# Mutating a minibinder against a RimJ/RimL acetyltransferase

The target was a RimJ/RimL family protein N-acetyltransferase from Flavobacteriaceae, or possibly one domain of it.

Target sequence: MKTFKLLTDRLLLKSVEVSNLSEVHELLSIPEVDQYNALGIPTNKEVTNVYLQEWIDDFEMRKEFVFSIQNIANEEFMGLVSLKIGNPKYSIGSIWYKLHPDFWSKGYATESARRILKFSFEEIGLHRVEAGCAIENIGSVRVLEKIGMIKEGHKRKVLPLKTGWSDNYEFAMLEEDWK

Starting binder: MSKEEKVKKFLEDYKKLVEEHPDERVLTNIRGQIMLQWAVENGEDVSVDELFPSDDPEEKEIREKLKKLLEKYKQ

Backbone model:
Amino acid sequence: MKTFKLLTDRLLLKSVEVSNLSEVHELLSIPEVDQYNALGIPTNKEVTNVYLQEWIDDFEMRKEFVFSIQNIANEEFMGLVSLKIGNPKYSIGSIWYKLHPDFWSKGYATESARRILKFSFEEIGLHRVEAGCAIENIGSVRVLEKIGMIKEGHKRKVLPLKTGWSDNYEFAMLEEDWK
Amino acid sequence: MSKEEKVKKFLEDYKKLVEEHPDERVLTNIRGQIMLQWAVENGEDVSVDELFPSDDPEEKEIREKLKKLLEKYKQ
């Protein structure tokens, strides 16, 4: 399929493609980005290429929509944002994002995640969108709160991080919460 | 054939249908496509008419093609 694009005021969200390999590998290899990632830093580009190829295939299969986050003006790569489709019978999706540290604290994560919520509710027509984050990941907790997601739970020792088992907050938004 | 292979073959056929009818809005329904793929993967029954609603007579032919496509993978 051709490249799929979503737009915000400042950002171009573009379906990931083969040419993103080096940018994605660099992003996933940054310790600050990996801090709350159970999978860990990829050992080499071939590991990253497996992830990238799976994301490309899943986009075509409508199982997961992974987008590169780019500056709309100059197309500079800034990170990744995703909508995963759960069991279609239940009409539930989940979101995640990763942002290069150079772009933190500028509202880009919030802007990206909000656009994915719009895609989820208005274009796909999901009933519910979920997100989880480590309780120590204050930045992500803040982003999920700012986009209007509601904390519904606290899962104990669910993430196997380098520092040990970590707890997760569980957030959700329903279609009726979306304006 | 594995569930994954069955869904991939269904998607190939679905893409051919899209290419044969490039102006048909009914085929741009992402939600409908997701539900058909789920049905193929799990051997479940779904209503094409409910998933791809339209009162347009020209779209009825496309929906019948979708029904035949779904039946091809039913098992």

All structures and binding effects here are predictions, not measurements, and may be mistaken.

## Step 1: R31T and M35N

The binder mutations R31T and M35N, both in helix 2, ranked lower than the starting design, which remained the reference. R31 had grazed target S91, I124 and G125, while M35 had rested on target P88. Shorter polar side chains may have covered this surface poorly, but the variant could not be placed reliably.

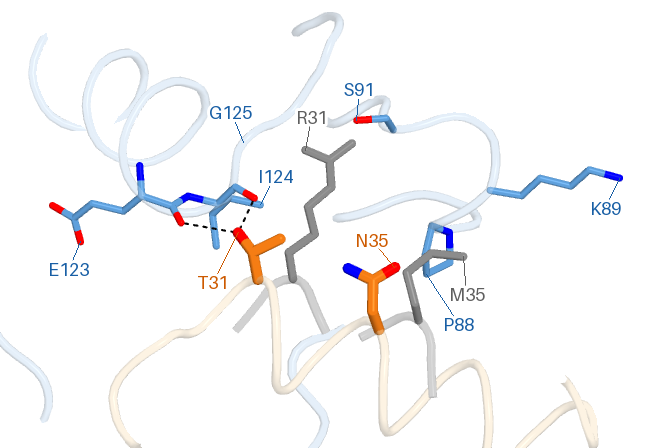
R31T and M35N, with old side chains in gray, new ones in orange and target residues, including P88, S91 and I124, in blue. The close-ups each come from a single predicted structure, whose polar contacts are dashed; the text counts only contacts that most of the models share.

## Step 2: K8I and I34F

K8I in helix 1 with I34F in helix 2 was strongly disfavored by the calculation. K8 had lain against target M61, and I34 among target R62, I85 and P88. No dependable complex emerged. A rigid ring may have crowded the space that isoleucine filled, although the mutations were not tested separately.

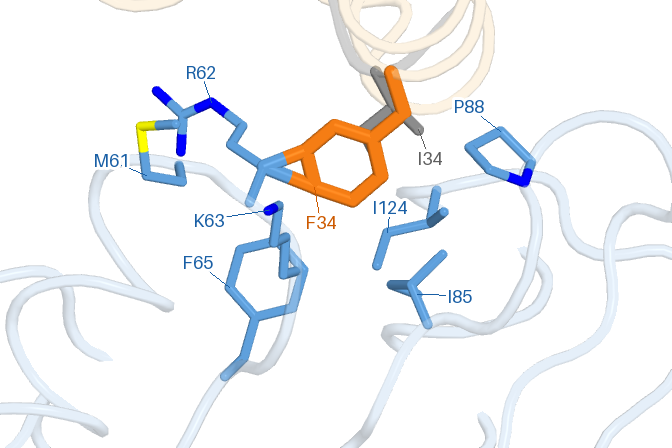
I34F near target R62, F65, I85 and P88.

## Step 3: K15R and Q37N

K15R and Q37N came out ahead in the prediction and were carried forward. In helix 1, R15 preserved the salt bridge to target E60 and also packed against it. In helix 2, the shorter amide of N37 kept the hydrogen bond to the backbone of target M61.

Binder I30 gained packing with target F4 and F65, as did binder R31 with target I124. This nonpolar contact may have outweighed the loss of a hydrogen bond between binder W38 and target N87.

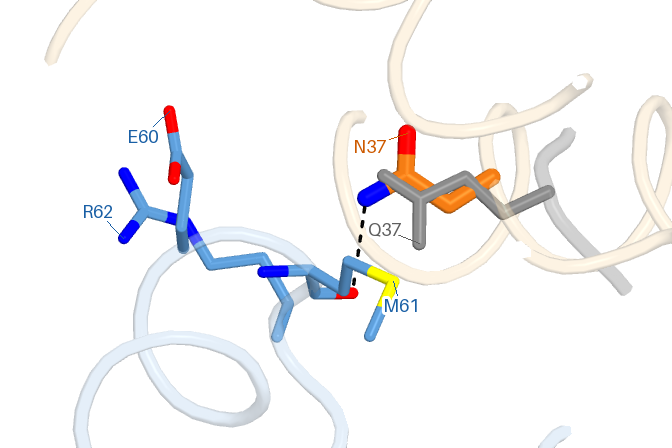
Q37N beside target E60, M61 and R62.

## Step 4: L11S and Q33F

With L11S and Q33F, the modelled interaction got weaker. S11 still reached target M61 but no longer E60. F33 lay against target M61 and R62, without glutamine's hydrogen bond to R62. Binder I30 and I34 also lost contact with target F65 and I124, respectively. Restoring the bond from binder W38 to target N87 apparently did not compensate.

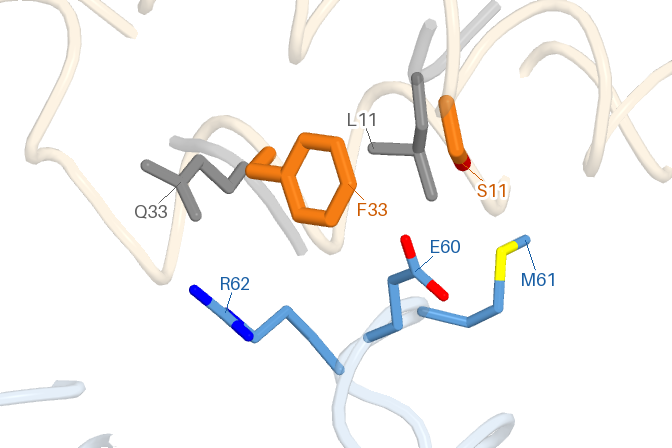
Q33F and L11S with target E60, M61 and R62.

## Step 5: V7I and Q33Y

The pair V7I and Q33Y ranked far worse. V7 in helix 1 had touched target M61, and Q33 had hydrogen-bonded to target R62. A ring may again have been a poor substitute for the amide, but the variant's placement was too uncertain to tell.

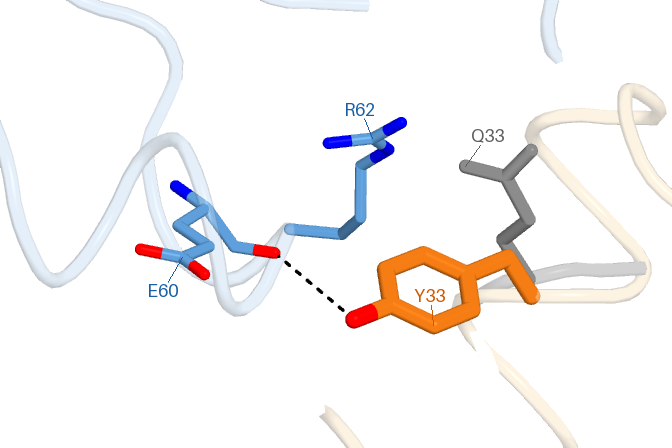
Q33Y near target E60 and R62.

## Step 6: V7L and T28Q

V7L and T28Q were favored by the calculation and entered the reference. Like valine, L7 contacted target M61, and its longer reach may have suited that flexible, nonpolar side chain. Loop position 28 had no lasting target contact before or after. Binder R31 also gained a hydrogen bond to the backbone of target I124, so the source of the benefit was unclear.

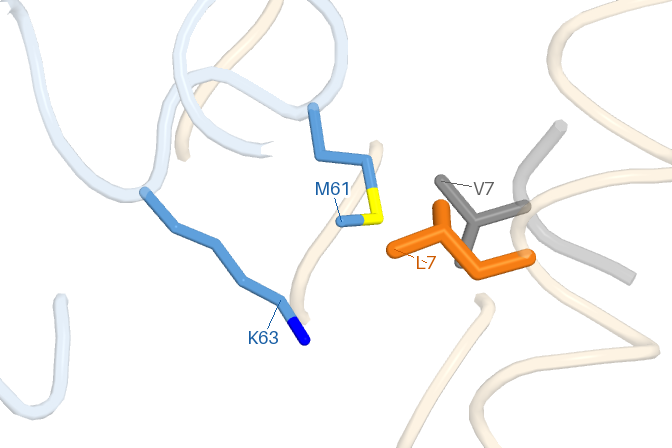
V7L beside target M61 and K63.

## Step 7: L7F and R31Q

L7F with R31Q came out behind in the prediction. F7 only brushed target M61 and K63, whereas leucine had packed against M61. Q31 stayed against target I124 but lacked arginine's hydrogen bond to its backbone. Either loss could have mattered.

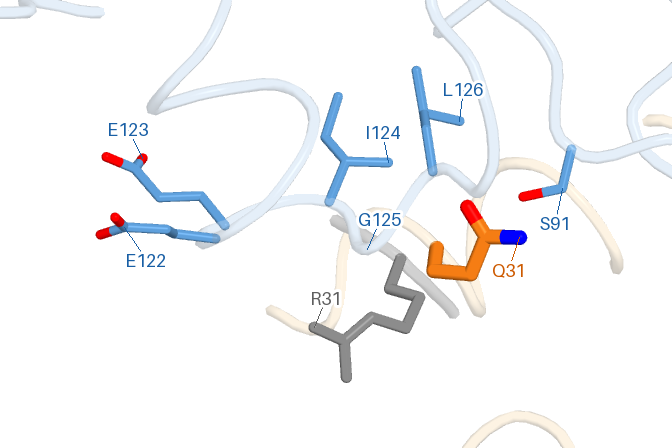
R31Q near target S91, I124 and G125.

## Step 8: R15D and E41Y

The calculation disfavored R15D and E41Y. The salt bridges from R15 to target E60 and from E41, in helix 2, to target K63 disappeared. D15 merely skimmed target M1, probably repelled by E60, and Y41 found no stable partner. Binder E44 gained a bridge to target K89, but binder R31 lost its backbone hydrogen bond and I34 its packing with target I85.

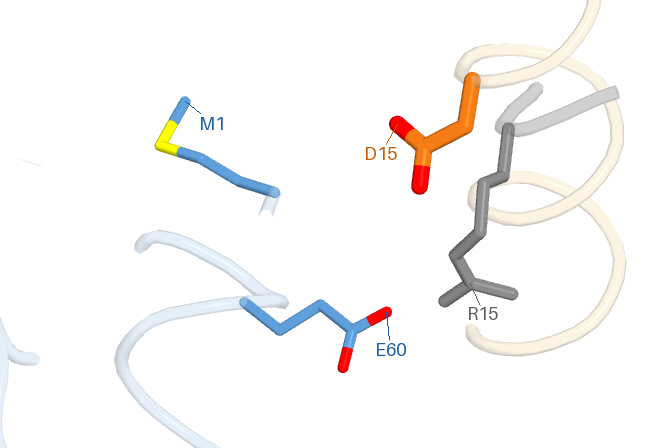
R15D with target M1 and E60.

## Step 9: R31Y and W38A

R31Y and W38A, both in helix 2, ranked lower. Y31 touched target I124 without bonding to its backbone. W38 had covered target P88 and K89, but the small A38 reached only P88. Binder Q33 and I34 also stopped packing against target R62, suggesting a looser seat for the helix.

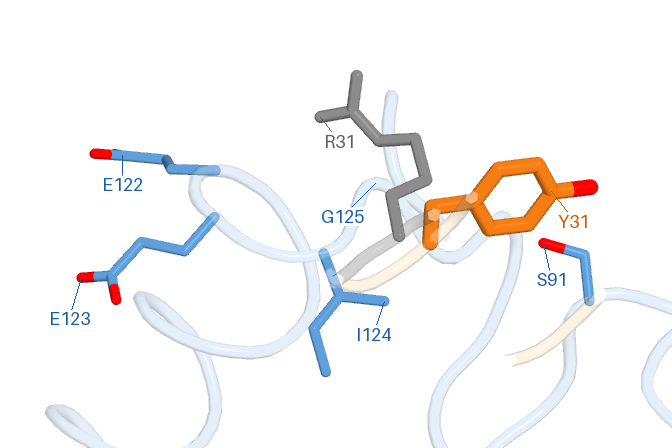
R31Y beside target S91, I124 and G125.

## Step 10: R31F and W38Y

R31F with W38Y fell far behind in the prediction. Phenylalanine's ring could not supply arginine's hydrogen bond to target I124, and tyrosine offered less surface than tryptophan for target P88 and K89. Without a reliable model of the complex, both explanations remained tentative.

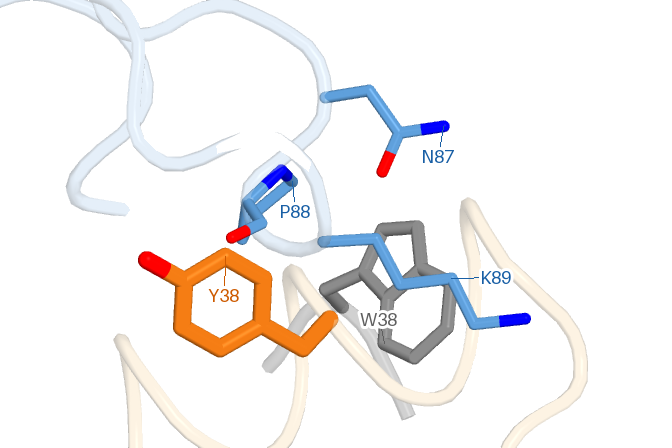
W38Y, overlaid on the reference's pose, near target N87, P88 and K89.

## Step 11: K8I and L11I

K8I and L11I ranked about level with the reference, which was retained. Position 8 lost a faint contact with target D57, while I11 preserved leucine's packing with target M61. Binder R31 lost its backbone hydrogen bond and Q33 its packing with target R62, at no evident net cost. This tolerance of K8I made I34F the likelier problem in step 2.

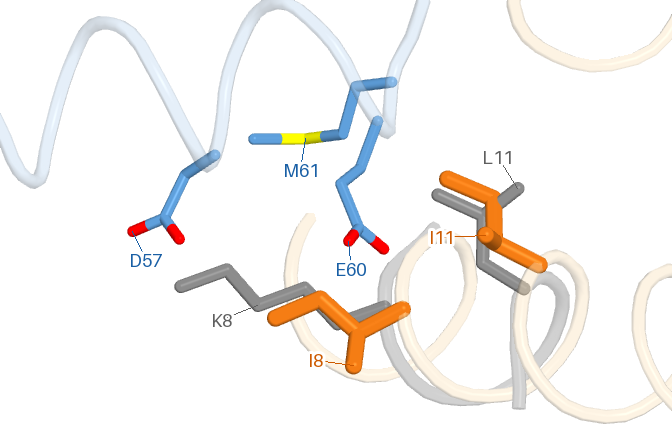
L11I and K8I with target D57, E60 and M61.

## Step 12: L11V and R15K

The modelled interaction got stronger with L11V and R15K, and both were kept. V11 maintained contact with target M61, and the restored lysine maintained the salt bridge to target E60. Binder R31 lost its hydrogen bond to target I124, and in the new reference bonded to target S91 and the G125 backbone. The contacts did not clearly explain the gain.

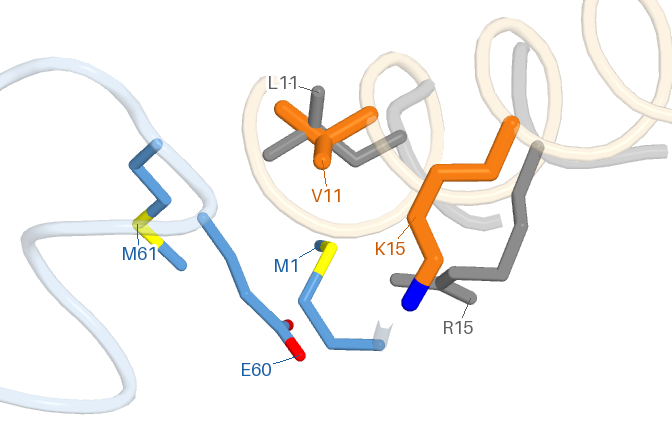
R15K and L11V near target M1, E60 and M61.

## Step 13: V11E and R31S

V11E and R31S ranked much lower. E11 gave up target M61 and barely reached target E60, a like charge that may have repelled it. S31 only grazed target I124, apparently too short for arginine's bonds to target S91 and G125. Binder M35 gained contact with target K89, while binder I30 lost target F119.

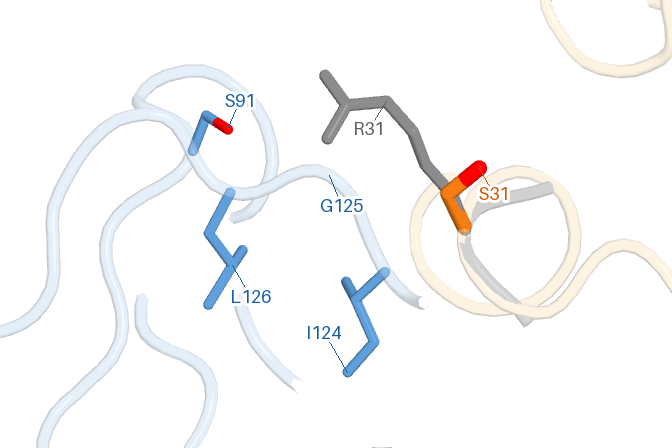
R31S with target S91, I124 and G125.

## Step 14: K8R and R31E

Together, K8R and R31E were disfavored by the calculation. R8 kept contact with target M61 and added a salt bridge to target D57. E31 lay against target I124 without the hydrogen bonds to S91 and G125. A carboxylate cannot donate such bonds as arginine does, and the new bridge apparently did not make up the difference.

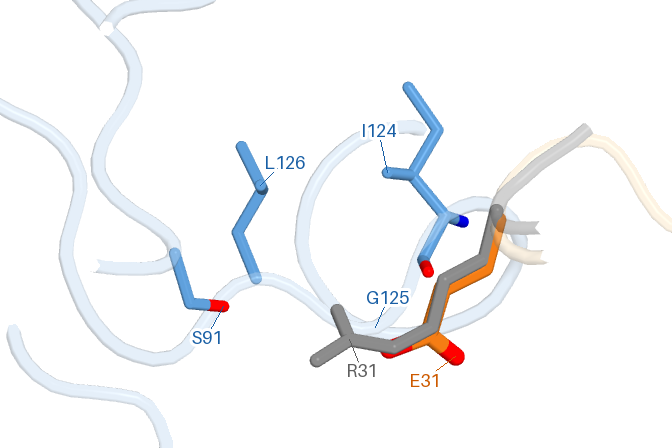
R31E near target S91, I124 and G125.

## Step 15: I30W and R31Q

I30W in helix 2, combined with R31Q, ranked worse. W30 retained isoleucine's contacts with target F4, F65, F119 and I124 and added R62, but Q31 traded arginine's hydrogen bonds for glancing contacts. Binder I34 lost target F65, although binder K8 and M35 gained target D57 and K89, respectively. R31Q was a plausible cause, but tryptophan's bulk could not be excluded.

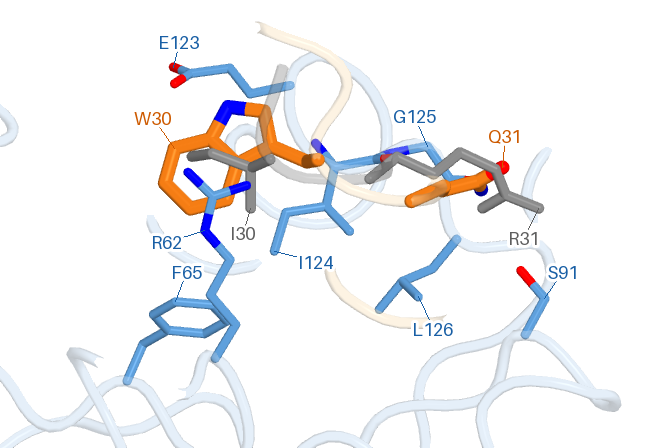
I30W and R31Q among target R62, F65, S91, I124 and G125.

## Step 16: E24S and I30L

E24S with I30L ranked higher and became the reference. Loop position 24 made no persistent target contact in either form. L30 kept target F4, F119 and I124 and exchanged F65 for R62. Leucine branches farther from the backbone and may have fitted this largely hydrophobic patch better, though E24S could also have contributed.

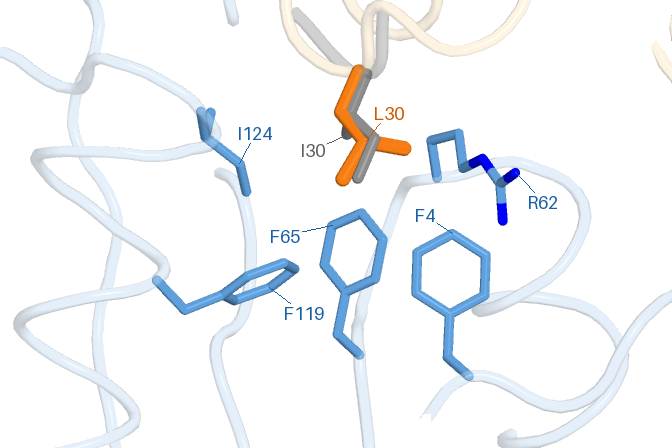
I30L among target F4, R62, F65, F119 and I124.

## Step 17: R31D and Q33F

R31D and Q33F came out far behind in the prediction. R31 had hydrogen-bonded to the backbone of target G125, and Q33 to target R62. A short acid and a nonpolar ring probably could not replace those bonds, but no trustworthy arrangement was found.

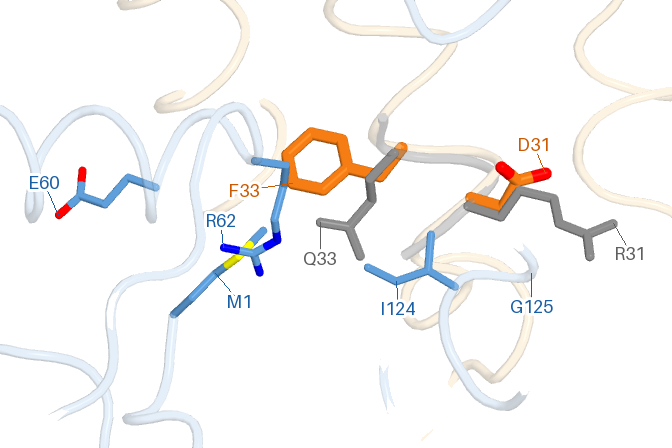
Q33F and R31D near target R62, I124 and G125.

## The final design

The best design came from step 16 and ranked far higher than the start. It carried V7L, L11V, E24S, T28Q, I30L and Q37N, with position 15 back at lysine. Its interface was predicted with confidence.

Final binder: MSKEEKLKKFVEDYKKLVEEHPDSRVLQNLRGQIMLNWAVENGEDVSVDELFPSDDPEEKEIREKLKKLLEKYKQ

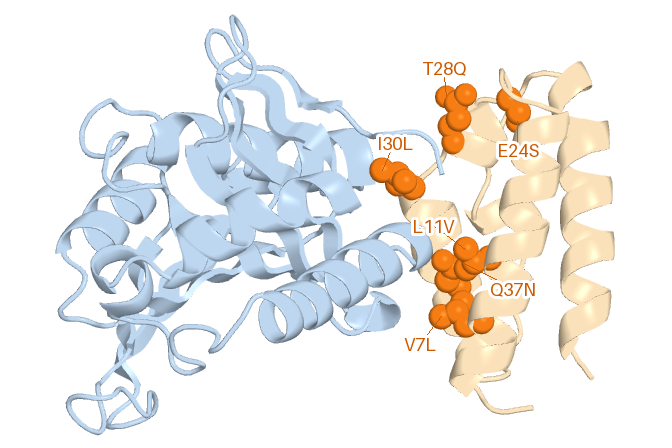
The final complex, with the target in pale blue, the binder in pale orange and side chains that differ from the start as orange spheres.

## What this target wants from a binder

On binder helix 1, the predictions favored aliphatic side chains, L7 and V11, against target M61, and a positive charge at position 15 opposite target E60.

On helix 2, they favored L30 against target F4, F119 and I124, and I34 against target F65, I85, P88 and I124. Binder M35 covered target P88, and the broad ring of W38 covered P88 and K89. Polar contacts surrounded this packing: binder R31 and N37 bonded to the target backbone at G125 and M61, Q33 to target R62, and E41 formed a salt bridge with target K63.

Every variant that replaced binder R31 ranked lower. The predictions also argued against aromatic rings at positions 7, 33, 34 and 41, polar residues at 11, an acid at 15 and smaller side chains at 38. Since all mutations came in pairs, these preferences for single positions remain inferences.